Side-chain preferences of a minibinder against a Verrucomicrobiota carrier domain

Target, a carrier domain-containing protein from unclassified Verrucomicrobiota: MTNTAQRVRELAAEEFQVSANEVQPTSGPEDIKGWDSTAHMRLMARIEETFSVSLDIEEIVEMVTIQAIIDTIKAKIGKS

Starting binder, 94 residues: SPPTEEDLKELIRKVREAYESGDPSFWEVIKLLREAAKLLKGHMPSEAFDEFYKKAKNSTDPQAVDLEMLKILLDFLEEVEEEGLQAYLAARAQ

Modelled complex:
């Protein structure tokens, strides 16, 4: 059970206005119609708040699958 | 292989075409930003994108967000082209 993965899926489902079933680890903007630029930026902001991390542009542009988001958060939390 | 001036020119062409289309997809914009980050060894215009990100969090217009990202990138890449890609990278290798 990964608390990070569950929290990311919940945030993504909310921001992209989709059900949890549509939020798969391999899901990206091409797979989820609600995943546009504004939804992405809102999700990034909520991740910063929820996990107490700071994201820069290079990280934000790489966080384009649910698994990539989870991996990035785990790496940033694990460095502390 | 190292990035070249030809790589930079091709990237500028792609970014300009996407910007001038008026309706790039979010995924197209992301791919161009990733290509630029690789070409520039991560030396992106951080201040401009940080200011953009602060505003984009509250936007309801995804097309405007996409176009603004491309405009920031295009202006920056044209500045790198004027300086020269290798000179740009060398000045920031320190």
């Amino acid at each position: 059970m990964t608390n990070t993965a569950q929290r990311v899926r919940e945030l993504a489902a909310e921001e992209f206005q989709v059900s949890a079933n549509e939020v798969q680890p391999t899901s990206g903007p091409e797979d989820i119609k609600g995943w546009d630029s504004t939804a992405h930026m809102r999700l990034m902001a909520r991740i910063e708040e929820t996990f107490s991390v700071s994201l820069d542009i290079e990280e934000i542009v790489e966080m384009v699958t649910i698994q990539a988001i989870i991996d990035t958060i785990k790496a940033k939390i694990g460095k502390s | 292989s190292p990035p070249t001036e030809e790589d930079l020119k091709e990237l500028i062409r792609k970014v300009r075409e996407a910007y001038e289309s008026g309706d790039p997809s979010f995924w197209e914009v992301i791919k161009l930003l990733r290509e630029a980050a690789k070409l520039l060894k991560g030396h992106m215009p951080s201040e401009a994108f940080d200011e953009f990100y602060k505003k984009a969090k509250n936007s309801t217009d995804p097309q405007a967000v996409d176009l603004e990202m491309l405009k920031i990138l295009l202006d920056f890449l044209e500045e790198v082209e004027e300086e020269g890609l290798q000179a740009y990278l060398a000045a920031r290798a320190q």

The site is mostly helical. On the target it includes P29 and E30, the stretch from W35 to E48, and a segment from L55 to V64 in which hydrophobic side chains lie beside the acidic E58 and E62. The binder faces it mainly with its second, third and fourth helices. All structures and outcomes here come from computation, and no affinity has been measured. Each round makes a mutation in the binder and compares the result with the incumbent, the best design up to that point.

Round 1 tests F26->L in helix 2, where the phenyl ring lies against target P29, W35, D36, S37 and H40. The mutation is predicted to weaken binding and is dropped. Leucine still reaches P29, D36 and S37 but loses W35 and H40, which suggests that a broad ring covers this patch better than a smaller, branched side chain.

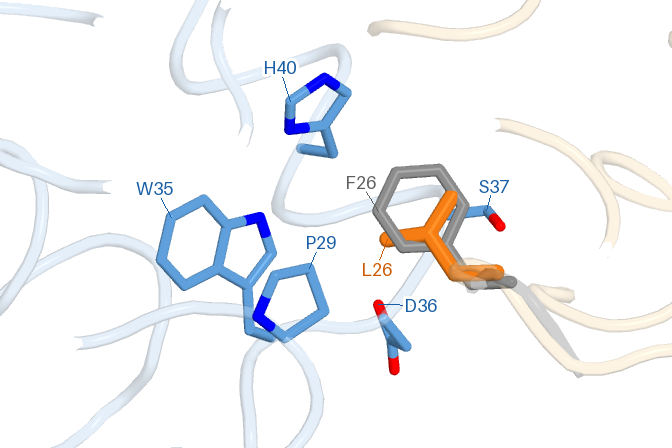
F26->L beside target P29, W35, D36, S37 and H40, with the old side chain gray, the new one orange and target residues blue. Only one of the repeated predictions is pictured each time, with dashes for its possible hydrogen bonds; only those that persist from model to model count as bonds in the text.

Round 2 makes P62->Y in helix 4, replacing a proline that rests on target D36 and T38. Predicted binding weakens, so proline stays. Tyrosine touches the same residues, and the contacts do not explain the loss.

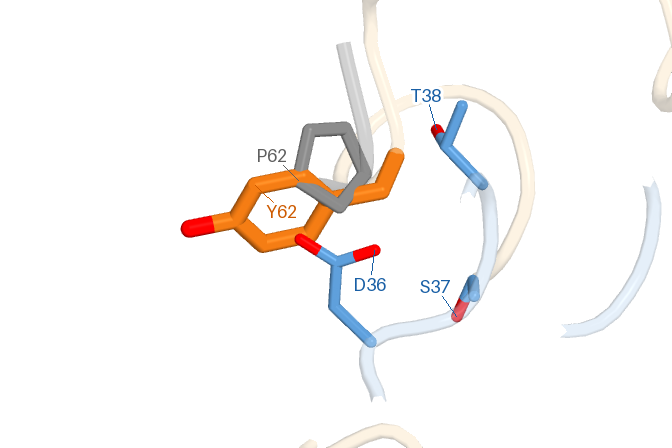
P62->Y with target D36, S37 and T38.

In round 3, F52->K replaces a helix 3 ring that touches target M41. This is predicted to weaken binding and is not kept. Lysine finds no lasting partner, and binder M69 also loses M41. A charged side chain probably disturbs the nonpolar cluster around that methionine.

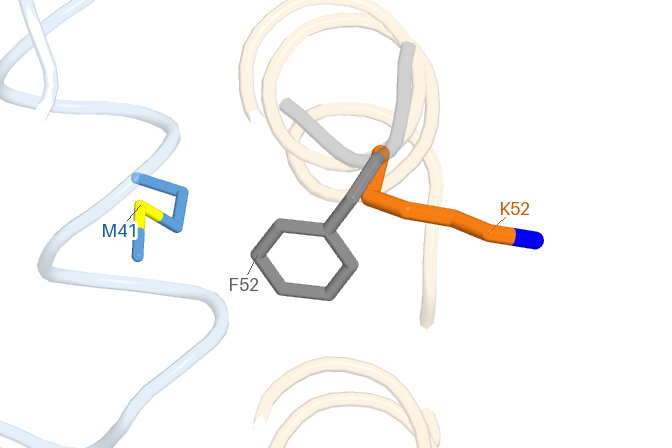
F52->K with target M41.

Round 4 introduces A37->K in helix 2, where alanine has no consistent contact with the target. The mutation is predicted to strengthen binding, and the design becomes the incumbent. Lysine forms a salt bridge with target E62 and a hydrogen bond to the backbone of E58. Its length and positive charge appear to reach an acidic surface that alanine leaves unused.

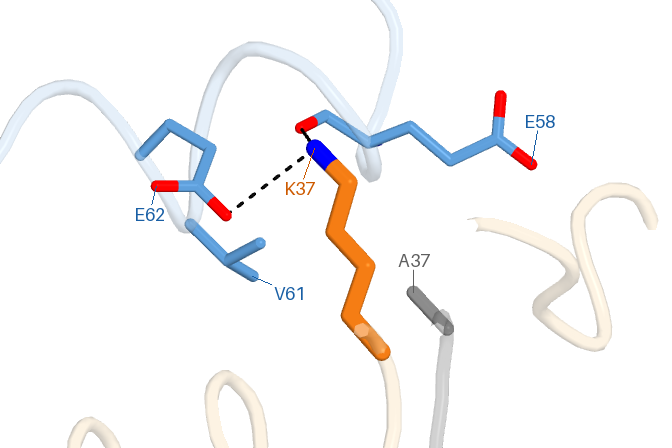
A37->K with target E58, V61 and E62.

Round 5 tests Y53->R in helix 3. The tyrosine contacts target M41, M44, E48 and I60, and hydrogen-bonds to E48 and the A45 backbone. Binding is predicted to strengthen, and R53 is carried forward with K37. Arginine keeps I60, forms a salt bridge with E48 and hydrogen-bonds to the target L55 backbone, while binder F52 loses M41. The charge pair and new backbone bond seem to outweigh the nonpolar contact given up.

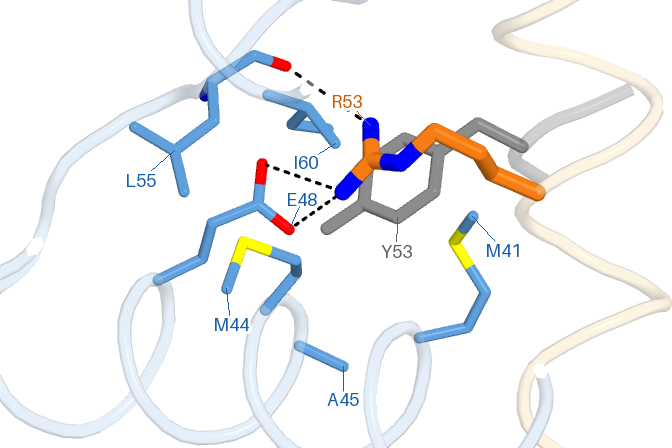
Y53->R with target M41, M44, A45, E48, L55 and I60.

Round 6 makes F26->R, exchanging the ring that covers the target patch from P29 to H40. The model predicts much weaker binding, and the incumbent stands. Arginine hydrogen-bonds to the backbones of target P29, I32 and K33. The pose shifts, with binder W27 leaving target E30 for W35, D36 and S37, and binder A56 losing M41. The new polar bonds apparently cannot replace the seating provided by the ring.

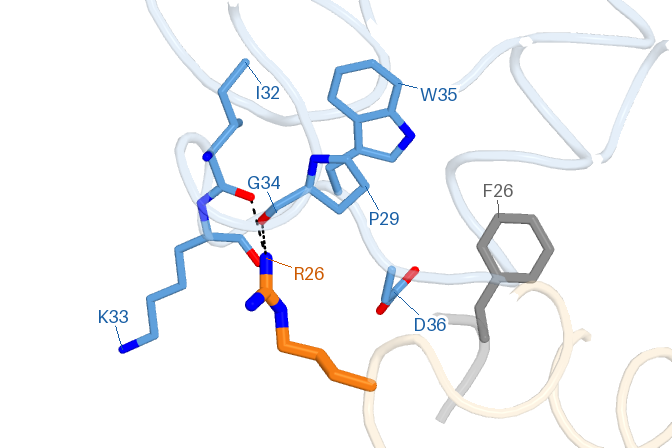
F26->R with target P29, I32, K33, G34, W35 and D36, the old binder superimposed on the new pose.

Round 7 tests M44->Q in the binder loop before helix 3, where methionine lies against target I57 and E58. Weaker binding is predicted, and the mutation is discarded. Glutamine touches both residues, but the hydrogen bond from binder S46 to target E58 disappears, as do contacts of binder F26 and W27 with target W35 and P29, respectively. A polar amide may be a poorer neighbor for I57.

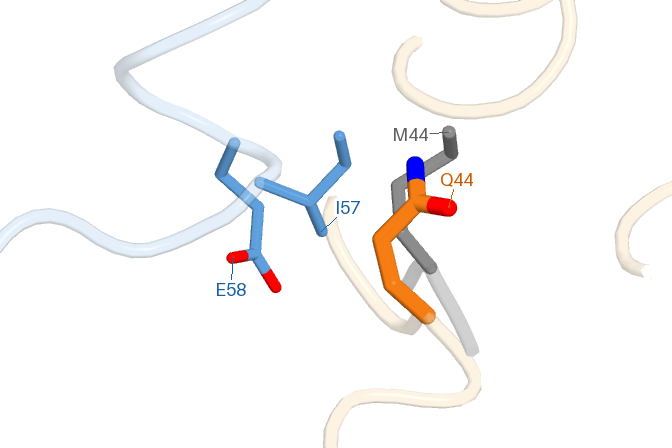
M44->Q with target I57 and E58.

Round 8 makes K57->I in helix 3. This lysine pairs with target E48 in the starting design, but in the incumbent it only grazes M41, R42 and A45. Predicted binding is essentially unchanged, so lysine stays. Isoleucine contacts M41 and R42, and backbone hydrogen bonds link binder positions 57 and 59 to R42, without evident benefit.

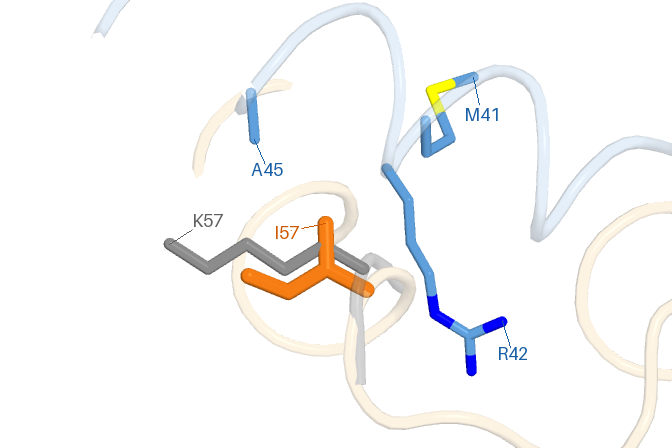
K57->I with target M41, R42 and A45.

In round 9, K57->E reverses the charge of the same lysine, which brushes target M41, R42 and A45. The prediction stays about level, and the incumbent is retained. Glutamate lies against M41 and R42 but forms no salt bridge with the arginine, so charge here seems to matter little.

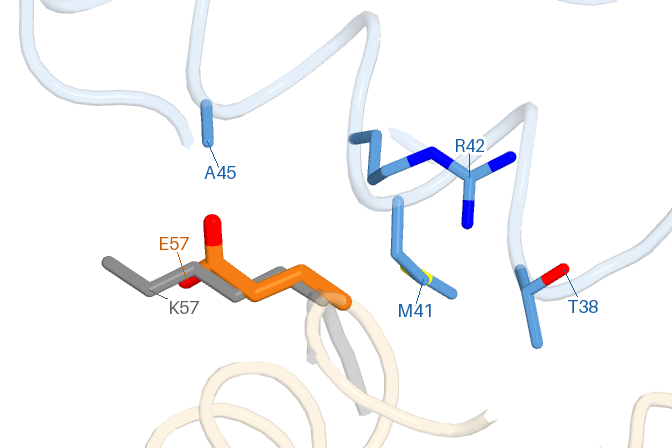
K57->E with target T38, M41, R42 and A45.

Round 10 tests M44->R, replacing the loop methionine that touches target I57 and E58. The mutation is predicted to weaken binding sharply and is dropped. Arginine gains a salt bridge with E58, but contact with I57 is lost, along with the bond from binder S46 to E58. The charge pair probably comes at the expense of more useful interactions.

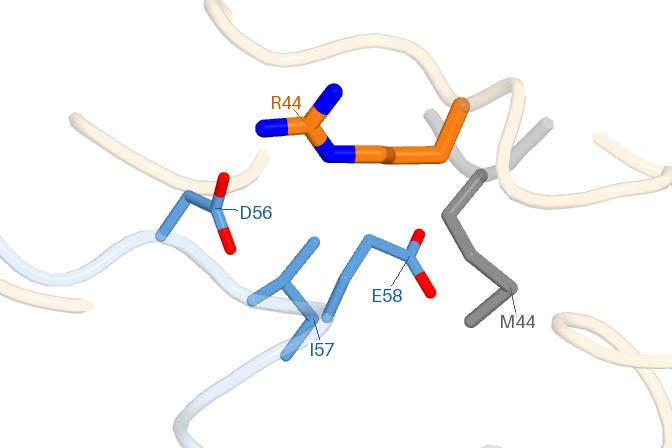
M44->R with target D56, I57 and E58.

Round 11 makes R53->H, where arginine engages target E48, I60 and the L55 backbone. Predicted binding weakens greatly, so R53 remains. Histidine touches target M41, M44 and I60 and hydrogen-bonds to E48, much as tyrosine does, but it lacks the salt bridge and the bond to L55. Being shorter and mostly neutral, it likely cannot supply either.

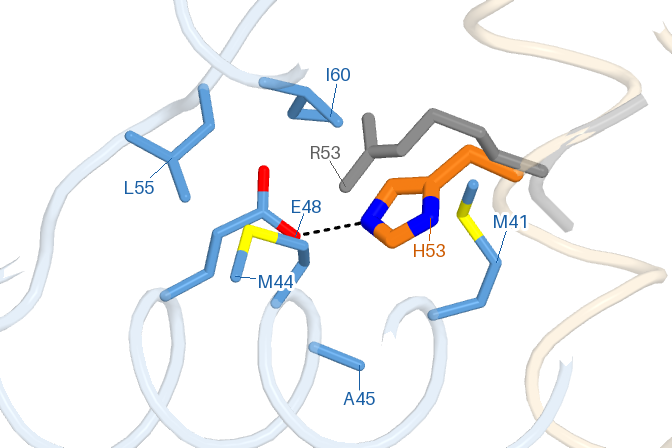
R53->H with target M41, M44, A45, E48, L55 and I60.

Round 12 introduces I30->W in helix 2, where isoleucine makes only slight contact with target V61 and V64. This is predicted to weaken binding and is set aside. Tryptophan hydrogen-bonds to target S37 and reaches H40, M41, I60 and V61. However, binder R34 loses its salt bridge with target E62, and binder P62 loses T38. The bulky indole may gain its contacts by displacing others.

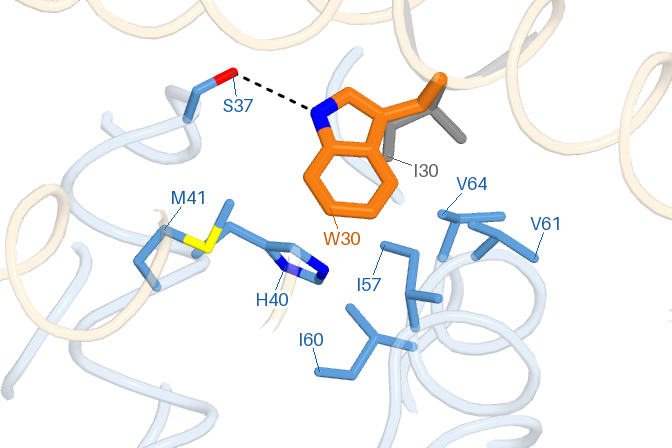
I30->W with target S37, H40, M41, I57, I60, V61 and V64.

Round 13 tests D50->M in helix 3, at an aspartate that just skims target D56. No clear change in binding is predicted, and D50 is kept. Methionine makes no persistent target contact, which suggests that the position lies at the margin of the interface.

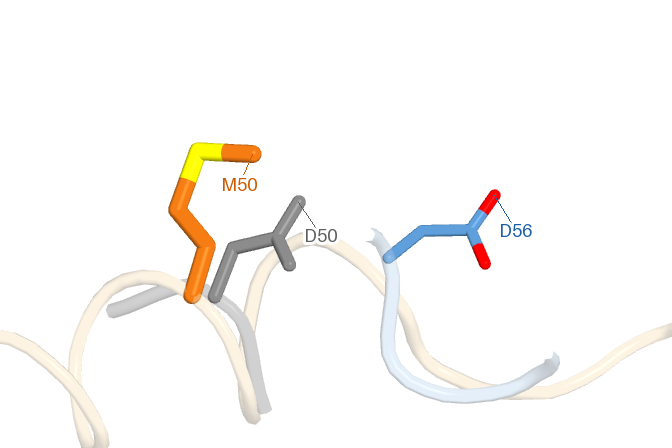
D50->M with target D56.

In round 14, W27->M replaces a helix 2 tryptophan that contacts target P29, E30 and V64 and hydrogen-bonds to E30. Stronger binding is predicted, and M27 joins K37 and R53 in the new incumbent. Methionine keeps P29 and E30 without the hydrogen bond. Binder I30 now settles against target V61 and V64, although binder F26 loses W35. The slimmer, flexible side chain may let helix 2 sit closer to the valines.

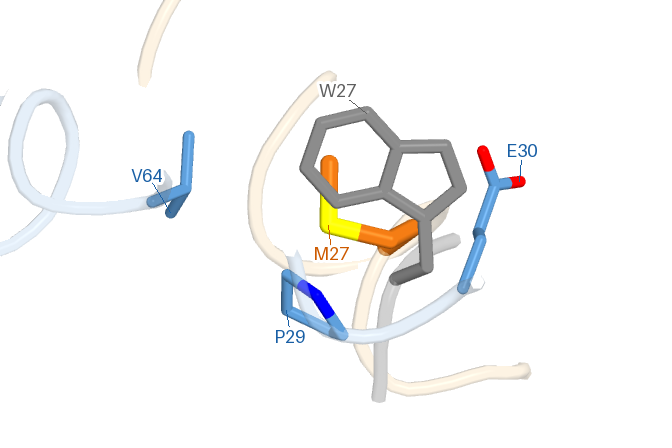
W27->M with target P29, E30 and V64.

Round 15 makes M44->L. In this incumbent the methionine touches target I57 and E58 and has a backbone hydrogen bond with E58. Predicted binding holds about steady, and methionine stays. Leucine preserves all these interactions, consistent with a need for nonpolar character more than for methionine itself.

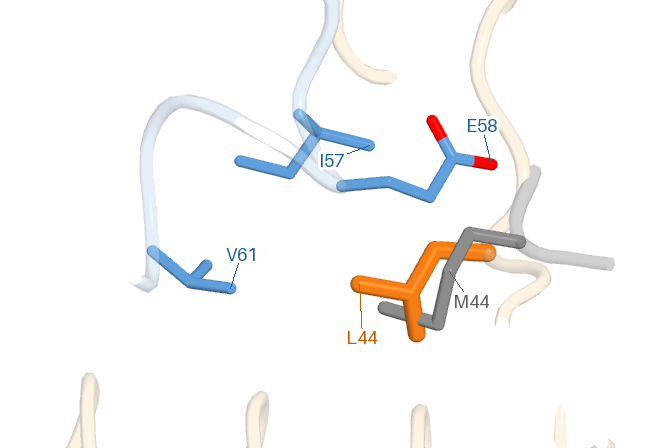
M44->L with target I57, E58 and V61.

Round 16 tests D50->E, with the aspartate now in marginal contact with target L55. The mutation leaves predicted binding much the same and is not adopted. Glutamate also only brushes L55, again pointing to a peripheral position. Binder F52 regains target M41 to no apparent effect.

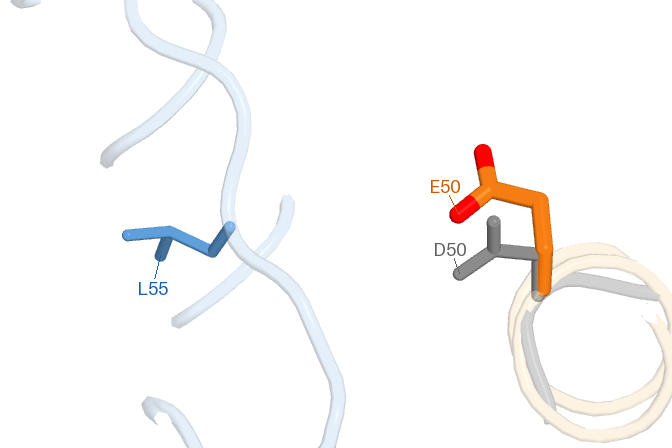
D50->E with target L55.

Round 17 tries M44->R in the M27 background, where the methionine contacts target I57 and E58. Binding is predicted to weaken, though less steeply than in round 10, and the incumbent stands. Arginine again pairs with E58 and loses I57. Binder S46 loses its bond to E58, and binder R53 loses the contact it has with target M41 in this background. Both polar replacements at position 44 cost the S46 bond while leucine does not, so a nonpolar residue may help hold the loop in place.

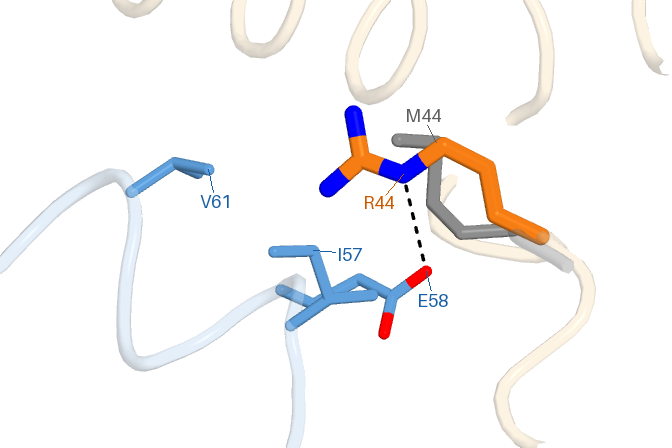
M44->R with target I57, E58 and V61.

Round 18 makes K57->Q, with the lysine now resting against target R42. The predicted effect on binding is negligible, and lysine is retained. Glutamine touches M41 and R42, as isoleucine and glutamate do, and the position appears indifferent to these differences in chemistry.

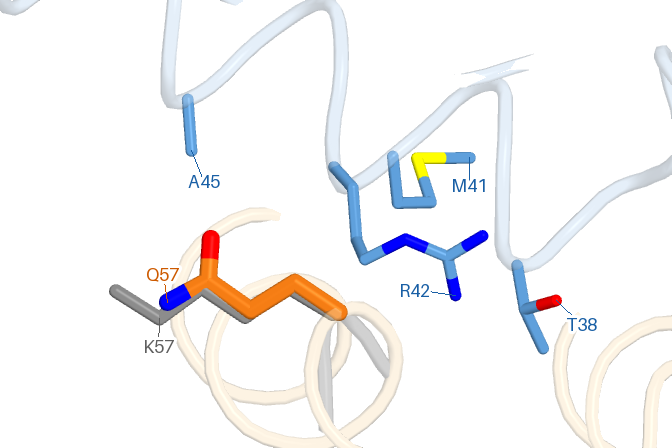
K57->Q with target T38, M41, R42 and A45.

The best design overall is the incumbent from round 14, carrying W27->M/A37->K/Y53->R. It is predicted to bind much more strongly than the starting design, and its interface is modelled with confidence.

Final binder: SPPTEEDLKELIRKVREAYESGDPSFMEVIKLLREAKKLLKGHMPSEAFDEFRKKAKNSTDPQAVDLEMLKILLDFLEEVEEEGLQAYLAARAQ

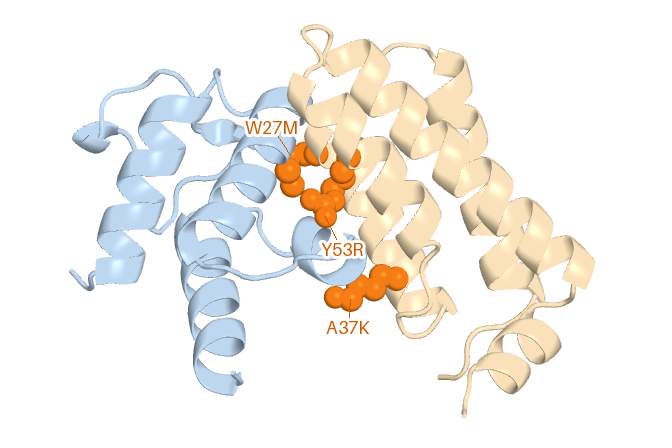
The final complex, with the target pale blue, the binder pale orange and side chains that differ from the start as orange spheres.

For this target, the predictions favor long, positively charged side chains at particular sites: binder K37 beside R34 to engage target E62, and binder R53 to reach target E48 and the L55 backbone. They also favor nonpolar cover elsewhere, with a phenyl ring at binder position 26 over target P29 and H40, methionine at 27 and isoleucine at 30 near target P29, V61 and V64, and methionine or leucine at 44 against target I57, with binder S46 bonded to E58. Binder L33, F49, A56, V65, D66 and M69 also contact the target, but their contributions are untested. Binder positions 50 and 57 tolerate every replacement tried.

The predictions disfavor leucine or arginine at binder position 26, tryptophan at 30, glutamine or arginine at 44, lysine at 52, histidine at 53 and tyrosine in place of P62. In these models, an added salt bridge or a larger contact area is no guarantee of improvement, particularly when it displaces an interaction already in place.